Side-chain recognition between a nanobody and UPF0235 protein PUV_11520

The target was UPF0235 protein PUV_11520 from Parachlamydia, or a domain of it: MTLSQTTLAIKVIPNASRNAILGWENDELKMYIASVPEKGKANEAVIKFLAKFLGLRKQQIQIIRGETNRHKILQIEGIDKTKLIDYINKNMG

The starting binder was a nanobody: QLQLVESGGGLVQAGGSMRLSCAASRNVEDFAMGWHRQAPGKQRELVAKIHLGMSDYADSVKGRFTISRDNTKNTVYLQMNSLKVEDTAVYYCAAAESILSGDYWGQGTQVTVSS

Predicted starting complex, target first:
Amino acid sequence: MTLSQTTLAIKVIPNASRNAILGWENDELKMYIASVPEKGKANEAVIKFLAKFLGLRKQQIQIIRGETNRHKILQIEGIDKTKLIDYINKNMG
Amino acid sequence: QLQLVESGGGLVQAGGSMRLSCAASRNVEDFAMGWHRQAPGKQRELVAKIHLGMSDYADSVKGRFTISRDNTKNTVYLQMNSLKVEDTAVYYCAAAESILSGDYWGQGTQVTVSS
């Protein structure tokens, strides 16, 4: 069992036609979220999408900064930064 | 445990078309799925990938190849059009369940494009 955790900076573009990971911009992972920009709904959609993308449980992903901002910092439990970045780069479209 | 079985390969003339299939032993809807190929004497390279409705392609096959999936059949497809001799390779299906799992690989199917 590892106790590792890491952070991920993201930029959320809400009100999109679909959920998608667009790539890296200024060291942030840019993504479309197909949710209205209402605070709780967009955040829930971000966590749900990333959990599904990474194959993790939602409880392993928390927004620790930028809860009301399109620029957010997430904390992700159970993985290290190198593994996270490699997986994202391998599997983003 | 996941098993992947490729099929649909064979001999085809340049300019022709072929569809490869990758049958999974169980539901793979949430898996990151992809096709790789290895030509004689070369390293295995990514050809196409699909995950959560996002797909992407190697530059050498863009506009000619299409990856798709049918989750009711646990099957991923690679439609290959306008085939070139350089597309000759063994094609492998690959799957990743999560960031924590290793990759699953099929045994491969040979595609040979004759001029």

The site centred on two helical stretches of the target, one bearing Phe49, Lys52, Phe53 and Leu54, the other Lys83, Tyr87, Lys90 and Asn91, with loops and a strand alongside. The binder met it mainly through its CDR2 and CDR3 loops. Residues are numbered sequentially along each chain, not by an antibody scheme. Nothing was measured; every structure and effect on binding was a computed prediction.

The first candidate had isoleucine in place of Asp30 and phenylalanine in place of Ile99. Asp30, in CDR1, had formed a salt bridge with target Lys52, while Ile99, in CDR3, had nestled among target Leu54, Leu56, Ile79, Lys83, Leu84 and Tyr87. Predicted binding was far looser than at the start, and no reliable pose emerged. A lost charge pair or a crowded pocket could have been responsible.

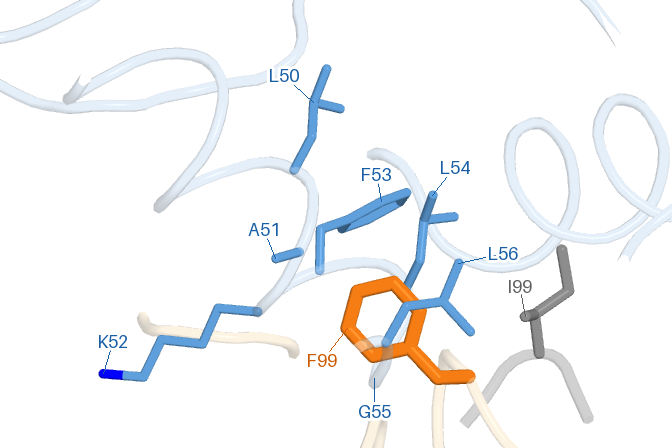
Phenylalanine in place of Ile99 near target Leu54 and Leu56, with the old side chain gray, the new one orange and target residues blue. These views use one predicted model apiece and draw its polar contacts as dashes; the text counts only contacts that most of the models share.

Next came isoleucine in place of Met54 and asparagine in place of Ser98. Met54, in CDR2, had lain against target Ala20, Ile21, Phe49 and Phe53, and Ser98 against target Gly55. Computed affinity went down, and the pose was uncertain. Branched isoleucine may have lacked methionine's reach, though asparagine could also have contributed.

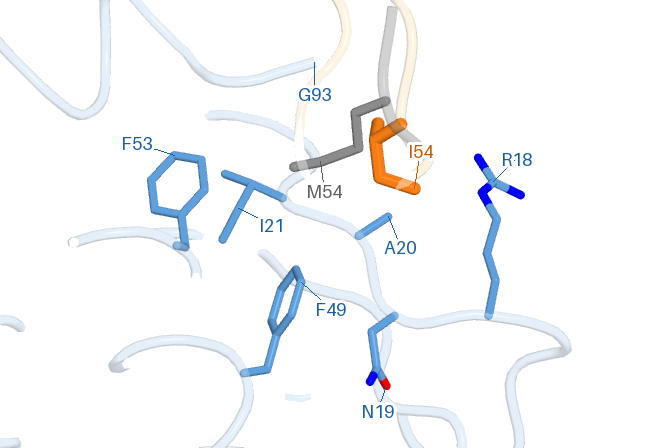
Isoleucine in place of Met54, near target Ala20, Ile21, Phe49 and Phe53.

Lysine in place of Asp56, which had rested on target Gly93, was paired with valine in place of the pocket residue Ile99. Together they improved modelled affinity, and this candidate became the parent sequence, the basis for further mutation and comparison. Val99 kept a backbone hydrogen bond to target Leu54 and much of the pocket packing. Lys56 only grazed the target, and binder Lys49 lost its hydrogen bond to target Met92. These contacts did not explain the gain.

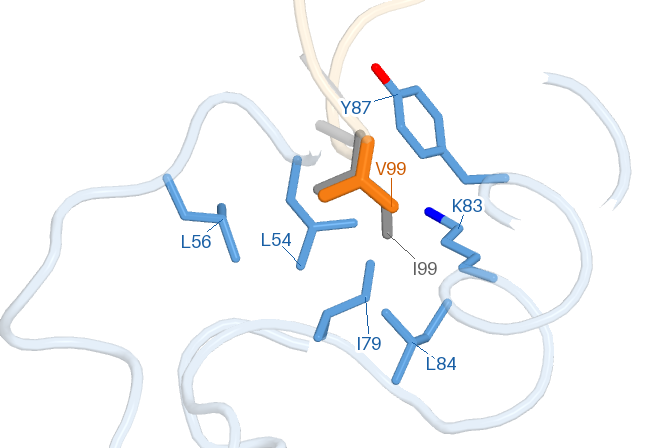
Valine in place of Ile99, among target Leu54, Leu56, Ile79 and Tyr87.

Arginine in place of Lys49, which had touched target Lys90 and Asn91, came with glycine in place of Ser98, the neighbour of target Gly55. The predicted hold was about as firm as that of the parent sequence, which was retained. Arg49 hydrogen-bonded to the backbone of target Lys90, but Gly98 made little contact and binder Met54 slipped off target Phe49. Gains and losses may have cancelled.

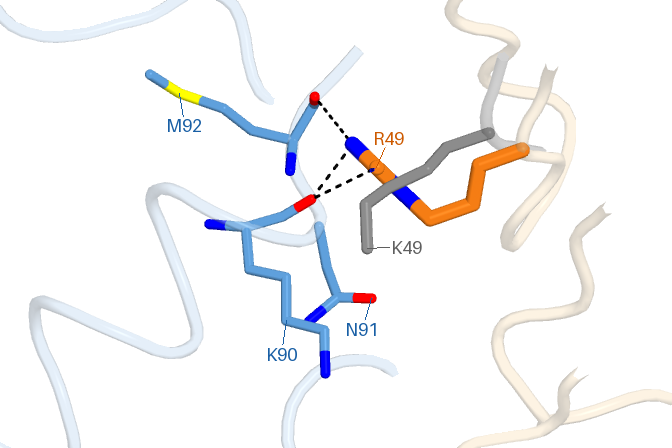
Arginine in place of Lys49, near target Lys90, Asn91 and Met92.

Another candidate had tyrosine in place of both Lys49, beside target Lys90 and Asn91, and Leu52, which had covered target Phe49, Lys52 and Phe53. Computed binding fell sharply, leaving no dependable pose. One or both rings were perhaps too bulky for this face of CDR2.

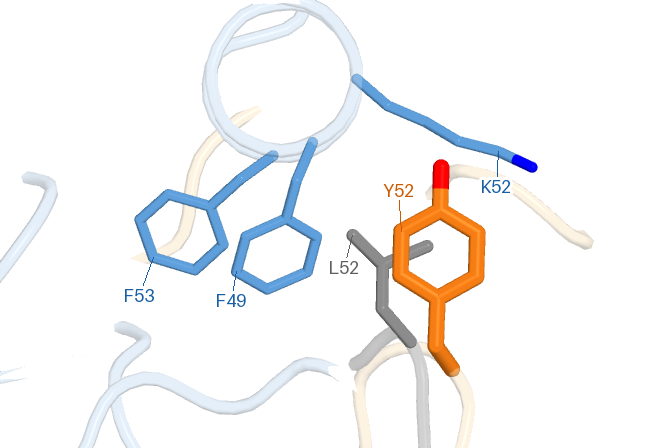
Tyrosine in place of Leu52, overlaid on the earlier pose by target Phe49, Lys52 and Phe53.

Serine in place of Ala32 accompanied glycine in place of Leu100. Ala32 had brushed target Tyr87 and Asn91, and Leu100 had leaned on target Leu56 and Ile79. The expected effect was much weaker binding, and the binder could not be placed reliably. Glycine plausibly removed nonpolar contact and loosened CDR3, although its effect was not isolated.

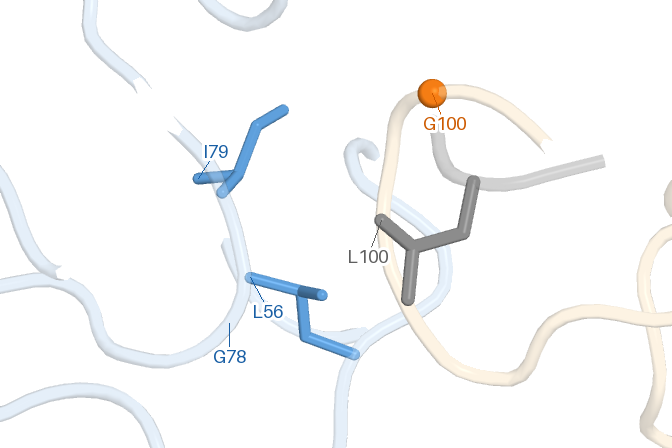
Glycine in place of Leu100, near target Leu56, Gly78 and Ile79.

Valine in place of Leu52 and tyrosine in place of Met54 altered two residues that shared target Phe49 and Phe53. This binder was predicted to be far looser than the parent sequence. No trustworthy pose resulted, but shortening one side chain while enlarging the other may have spoiled the fit against the rings.

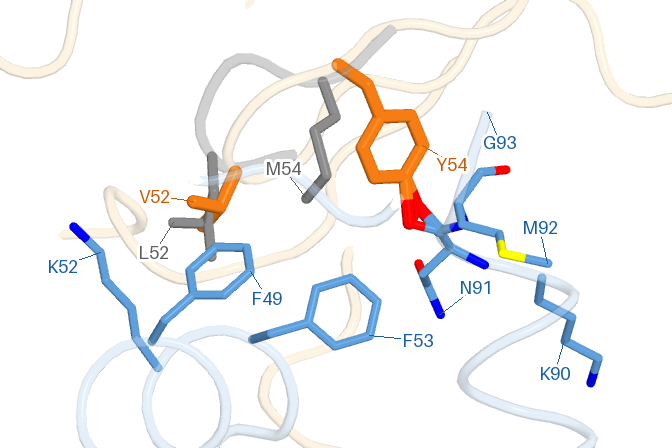
Valine in place of Leu52 and tyrosine in place of Met54, near target Phe49 and Phe53.

Leucine in place of His51, which had contacted target Phe53, came with threonine in place of Ser55, which had skimmed target Gly93. Computed affinity went up, and both mutations entered the parent sequence. Leu51 kept the Phe53 contact and also reached target Asn91, while Thr55 remained peripheral. Packing across both helices was a plausible cause, though neither mutation was tested alone.

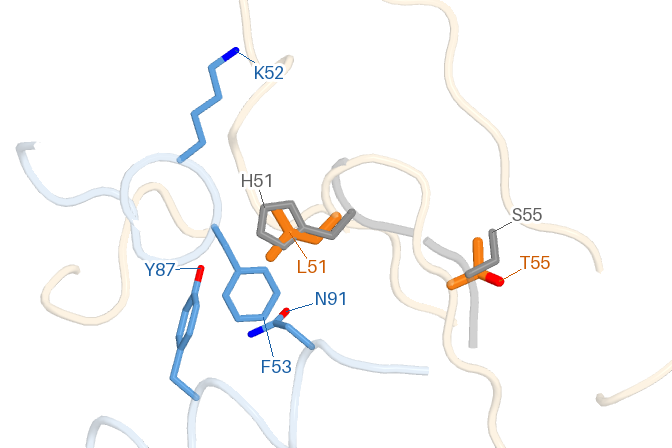
Leucine in place of His51 and threonine in place of Ser55, with target Phe53 and Asn91.

In CDR3, glutamine in place of Val99 and tyrosine in place of Leu100 changed the pair lying against target Leu56 and Ile79. Modelled affinity was severely compromised, with no settled pose. A polar amide in a greasy pocket, or a large ring at its edge, probably fitted poorly.

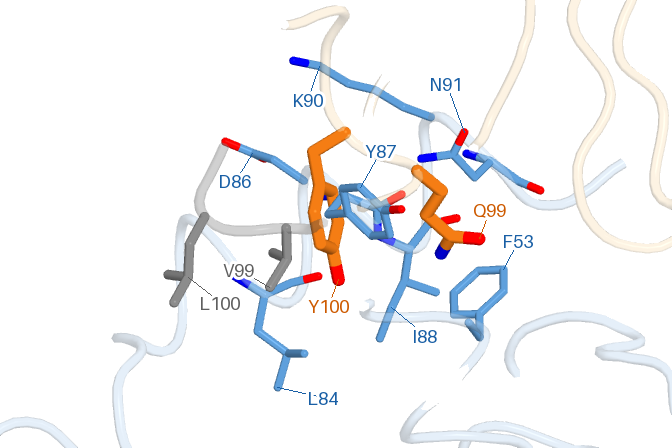
Glutamine in place of Val99 and tyrosine in place of Leu100, overlaid on the earlier pose with target Leu84 and Tyr87.

Isoleucine in place of Asp30, still in contact with target Lys52, was then tried alone. Judged against the parent sequence, its predicted hold was looser. Ile30 scarcely reached the lysine, suggesting that an acidic side chain suited this positive neighbour better.

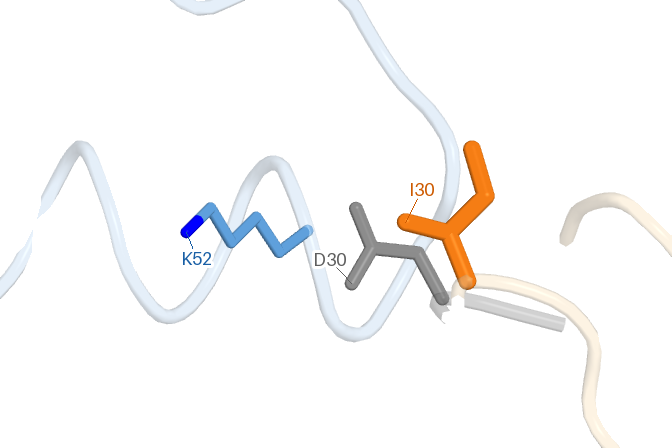
Isoleucine in place of Asp30, beside target Lys52.

Isoleucine in place of Leu52 was combined with glycine in place of Lys56. Leu52 had sat on target Phe49, Lys52 and Phe53, and Lys56 by now hydrogen-bonded to the backbone of target Asn89. Computed binding dropped steeply, and the pose was unresolved. Altered branching, loss of that bond or a floppier backbone might each have mattered.

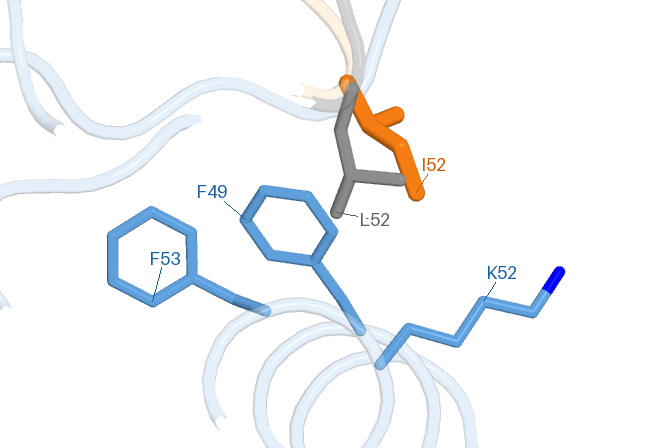
Isoleucine in place of Leu52, overlaid on the earlier pose by target Phe49, Lys52 and Phe53.

Aspartate in place of Ser98 changed the residue resting on target Gly55. Binding was expected to become much weaker, and no convincing pose was found. A carboxylate there may have had to shed water without gaining a positive partner.

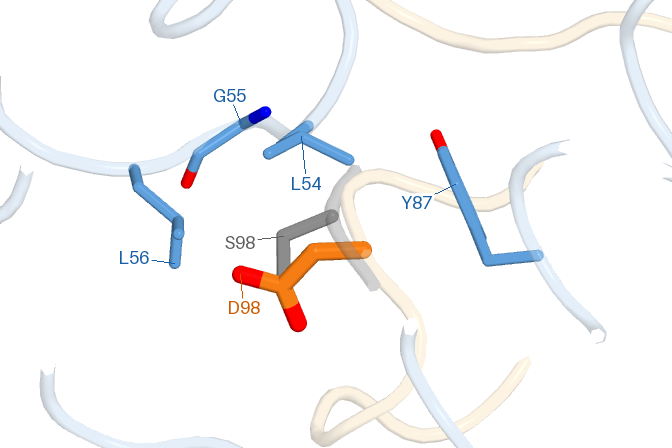
Aspartate in place of Ser98, overlaid on the earlier pose by target Gly55 and Tyr87.

Glutamine in place of Ala96 lengthened a CDR3 residue that had made no consistent target contact. The binder was predicted to be tighter, and it became the parent sequence. Gln96 lay against target Tyr87 and hydrogen-bonded to target Lys90, its length apparently carrying the amide across a gap that alanine could not span.

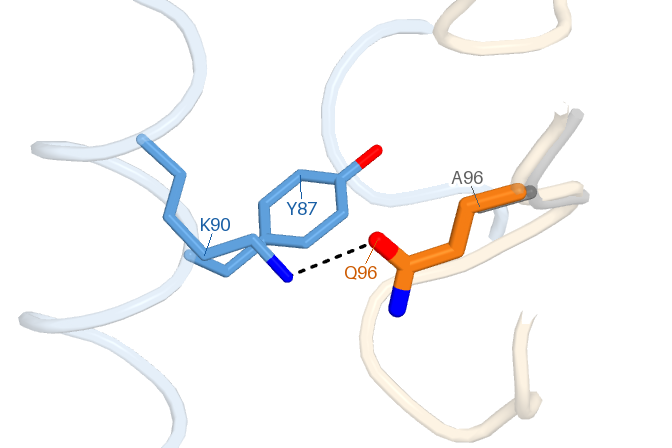
Glutamine in place of Ala96, beside target Tyr87 and Lys90.

Aspartate in place of Ser98, next to target Gly55, returned with lysine in place of Leu100, which had covered target Leu56 and Ile79. Computed affinity went down. Asp98 stayed on Gly55, while Lys100 only brushed target Gly78, Ile79 and Lys83. Either new charge, or the lost nonpolar packing, could have been costly.

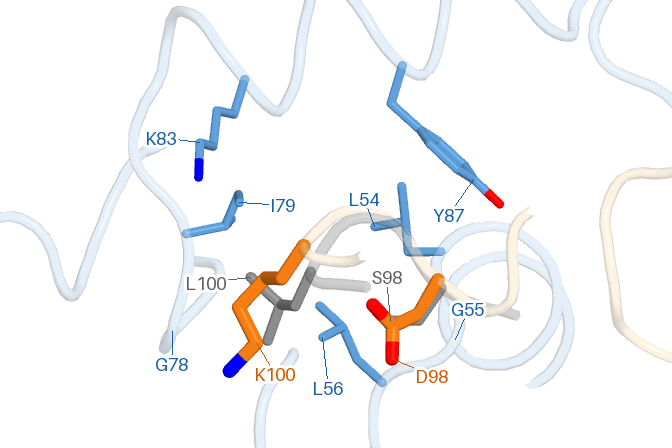
Aspartate in place of Ser98 and lysine in place of Leu100, near target Gly55, Leu56 and Ile79.

Threonine in place of Met54 shortened the side chain spanning target Ala20, Ile21, Phe49 and Phe53. The mutation compromised modelled affinity. Thr54 left that patch and touched target Met92 instead, supporting the inference that the position needed a long, flexible, nonpolar chain.

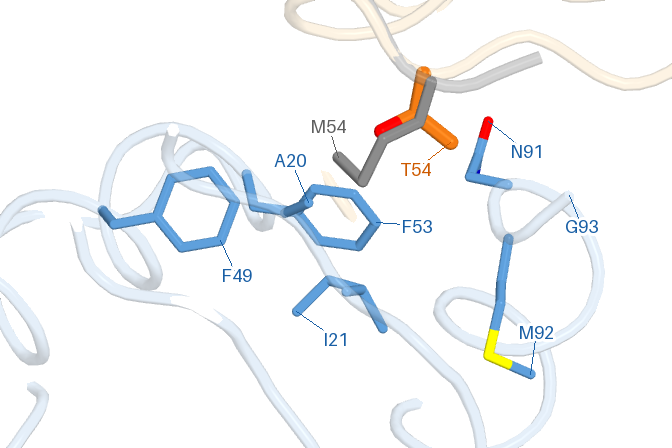
Threonine in place of Met54, near target Ile21, Phe49, Phe53 and Met92.

Aspartate in place of Ser98, against target Gly55, was also tried alone with Gln96 present. Its predicted hold was looser than that of the parent sequence. Asp98 kept the Gly55 contact, but binder Leu100 lost target Leu56, hinting at a shifted loop. Aspartate could thus have explained at least part of the loss when paired with Lys100.

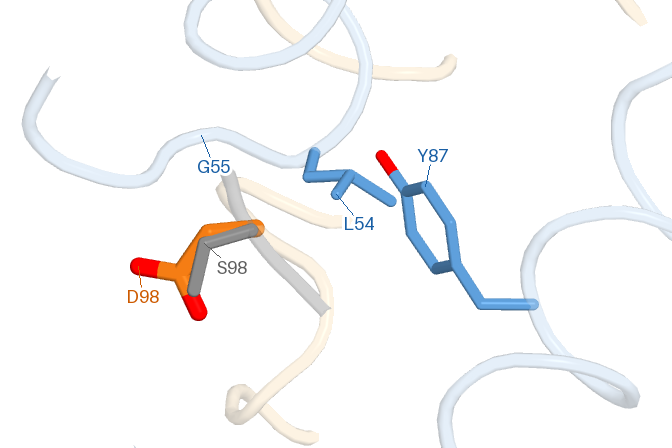
Aspartate in place of Ser98, near target Leu54, Gly55 and Tyr87.

The best candidate carried Leu51, Thr55, Lys56, Gln96 and Val99, and ranked far above the start in predicted binding, with a confidently modelled interface: QLQLVESGGGLVQAGGSMRLSCAASRNVEDFAMGWHRQAPGKQRELVAKILLGMTKYADSVKGRFTISRDNTKNTVYLQMNSLKVEDTAVYYCAAQESVLSGDYWGQGTQVTVSS

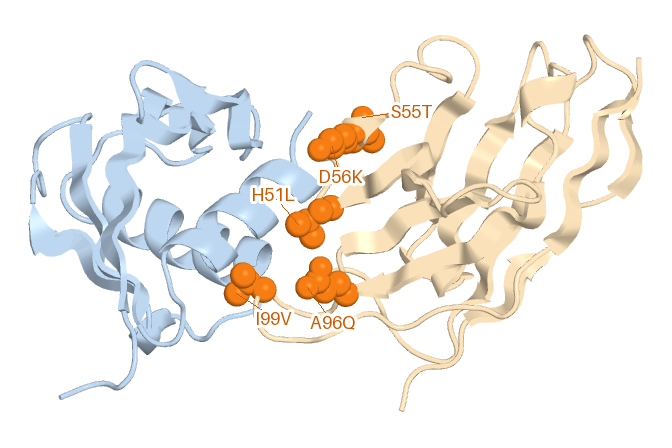
The whole complex, with the target pale blue, the binder pale orange and side chains differing from the start as orange spheres.

Against this target, the predictions favored two nonpolar anchors. In CDR2, binder Leu51, Leu52 and Met54 gathered around target Phe53, with methionine reaching on to the strand. In CDR3, Val99 and Leu100 covered target Leu56 and Ile79, secured by a backbone hydrogen bond to target Leu54. Long polar side chains suited the rim, where Gln96 bonded to target Lys90 and Lys56 to the backbone of target Asn89. The predictions also favored keeping binder Asp30 and a small, neutral residue at 98. The clearest things to avoid were isoleucine at 30, threonine at 54 and aspartate at 98. Aromatic replacements in either anchor also fared badly, although that evidence came only from paired mutations.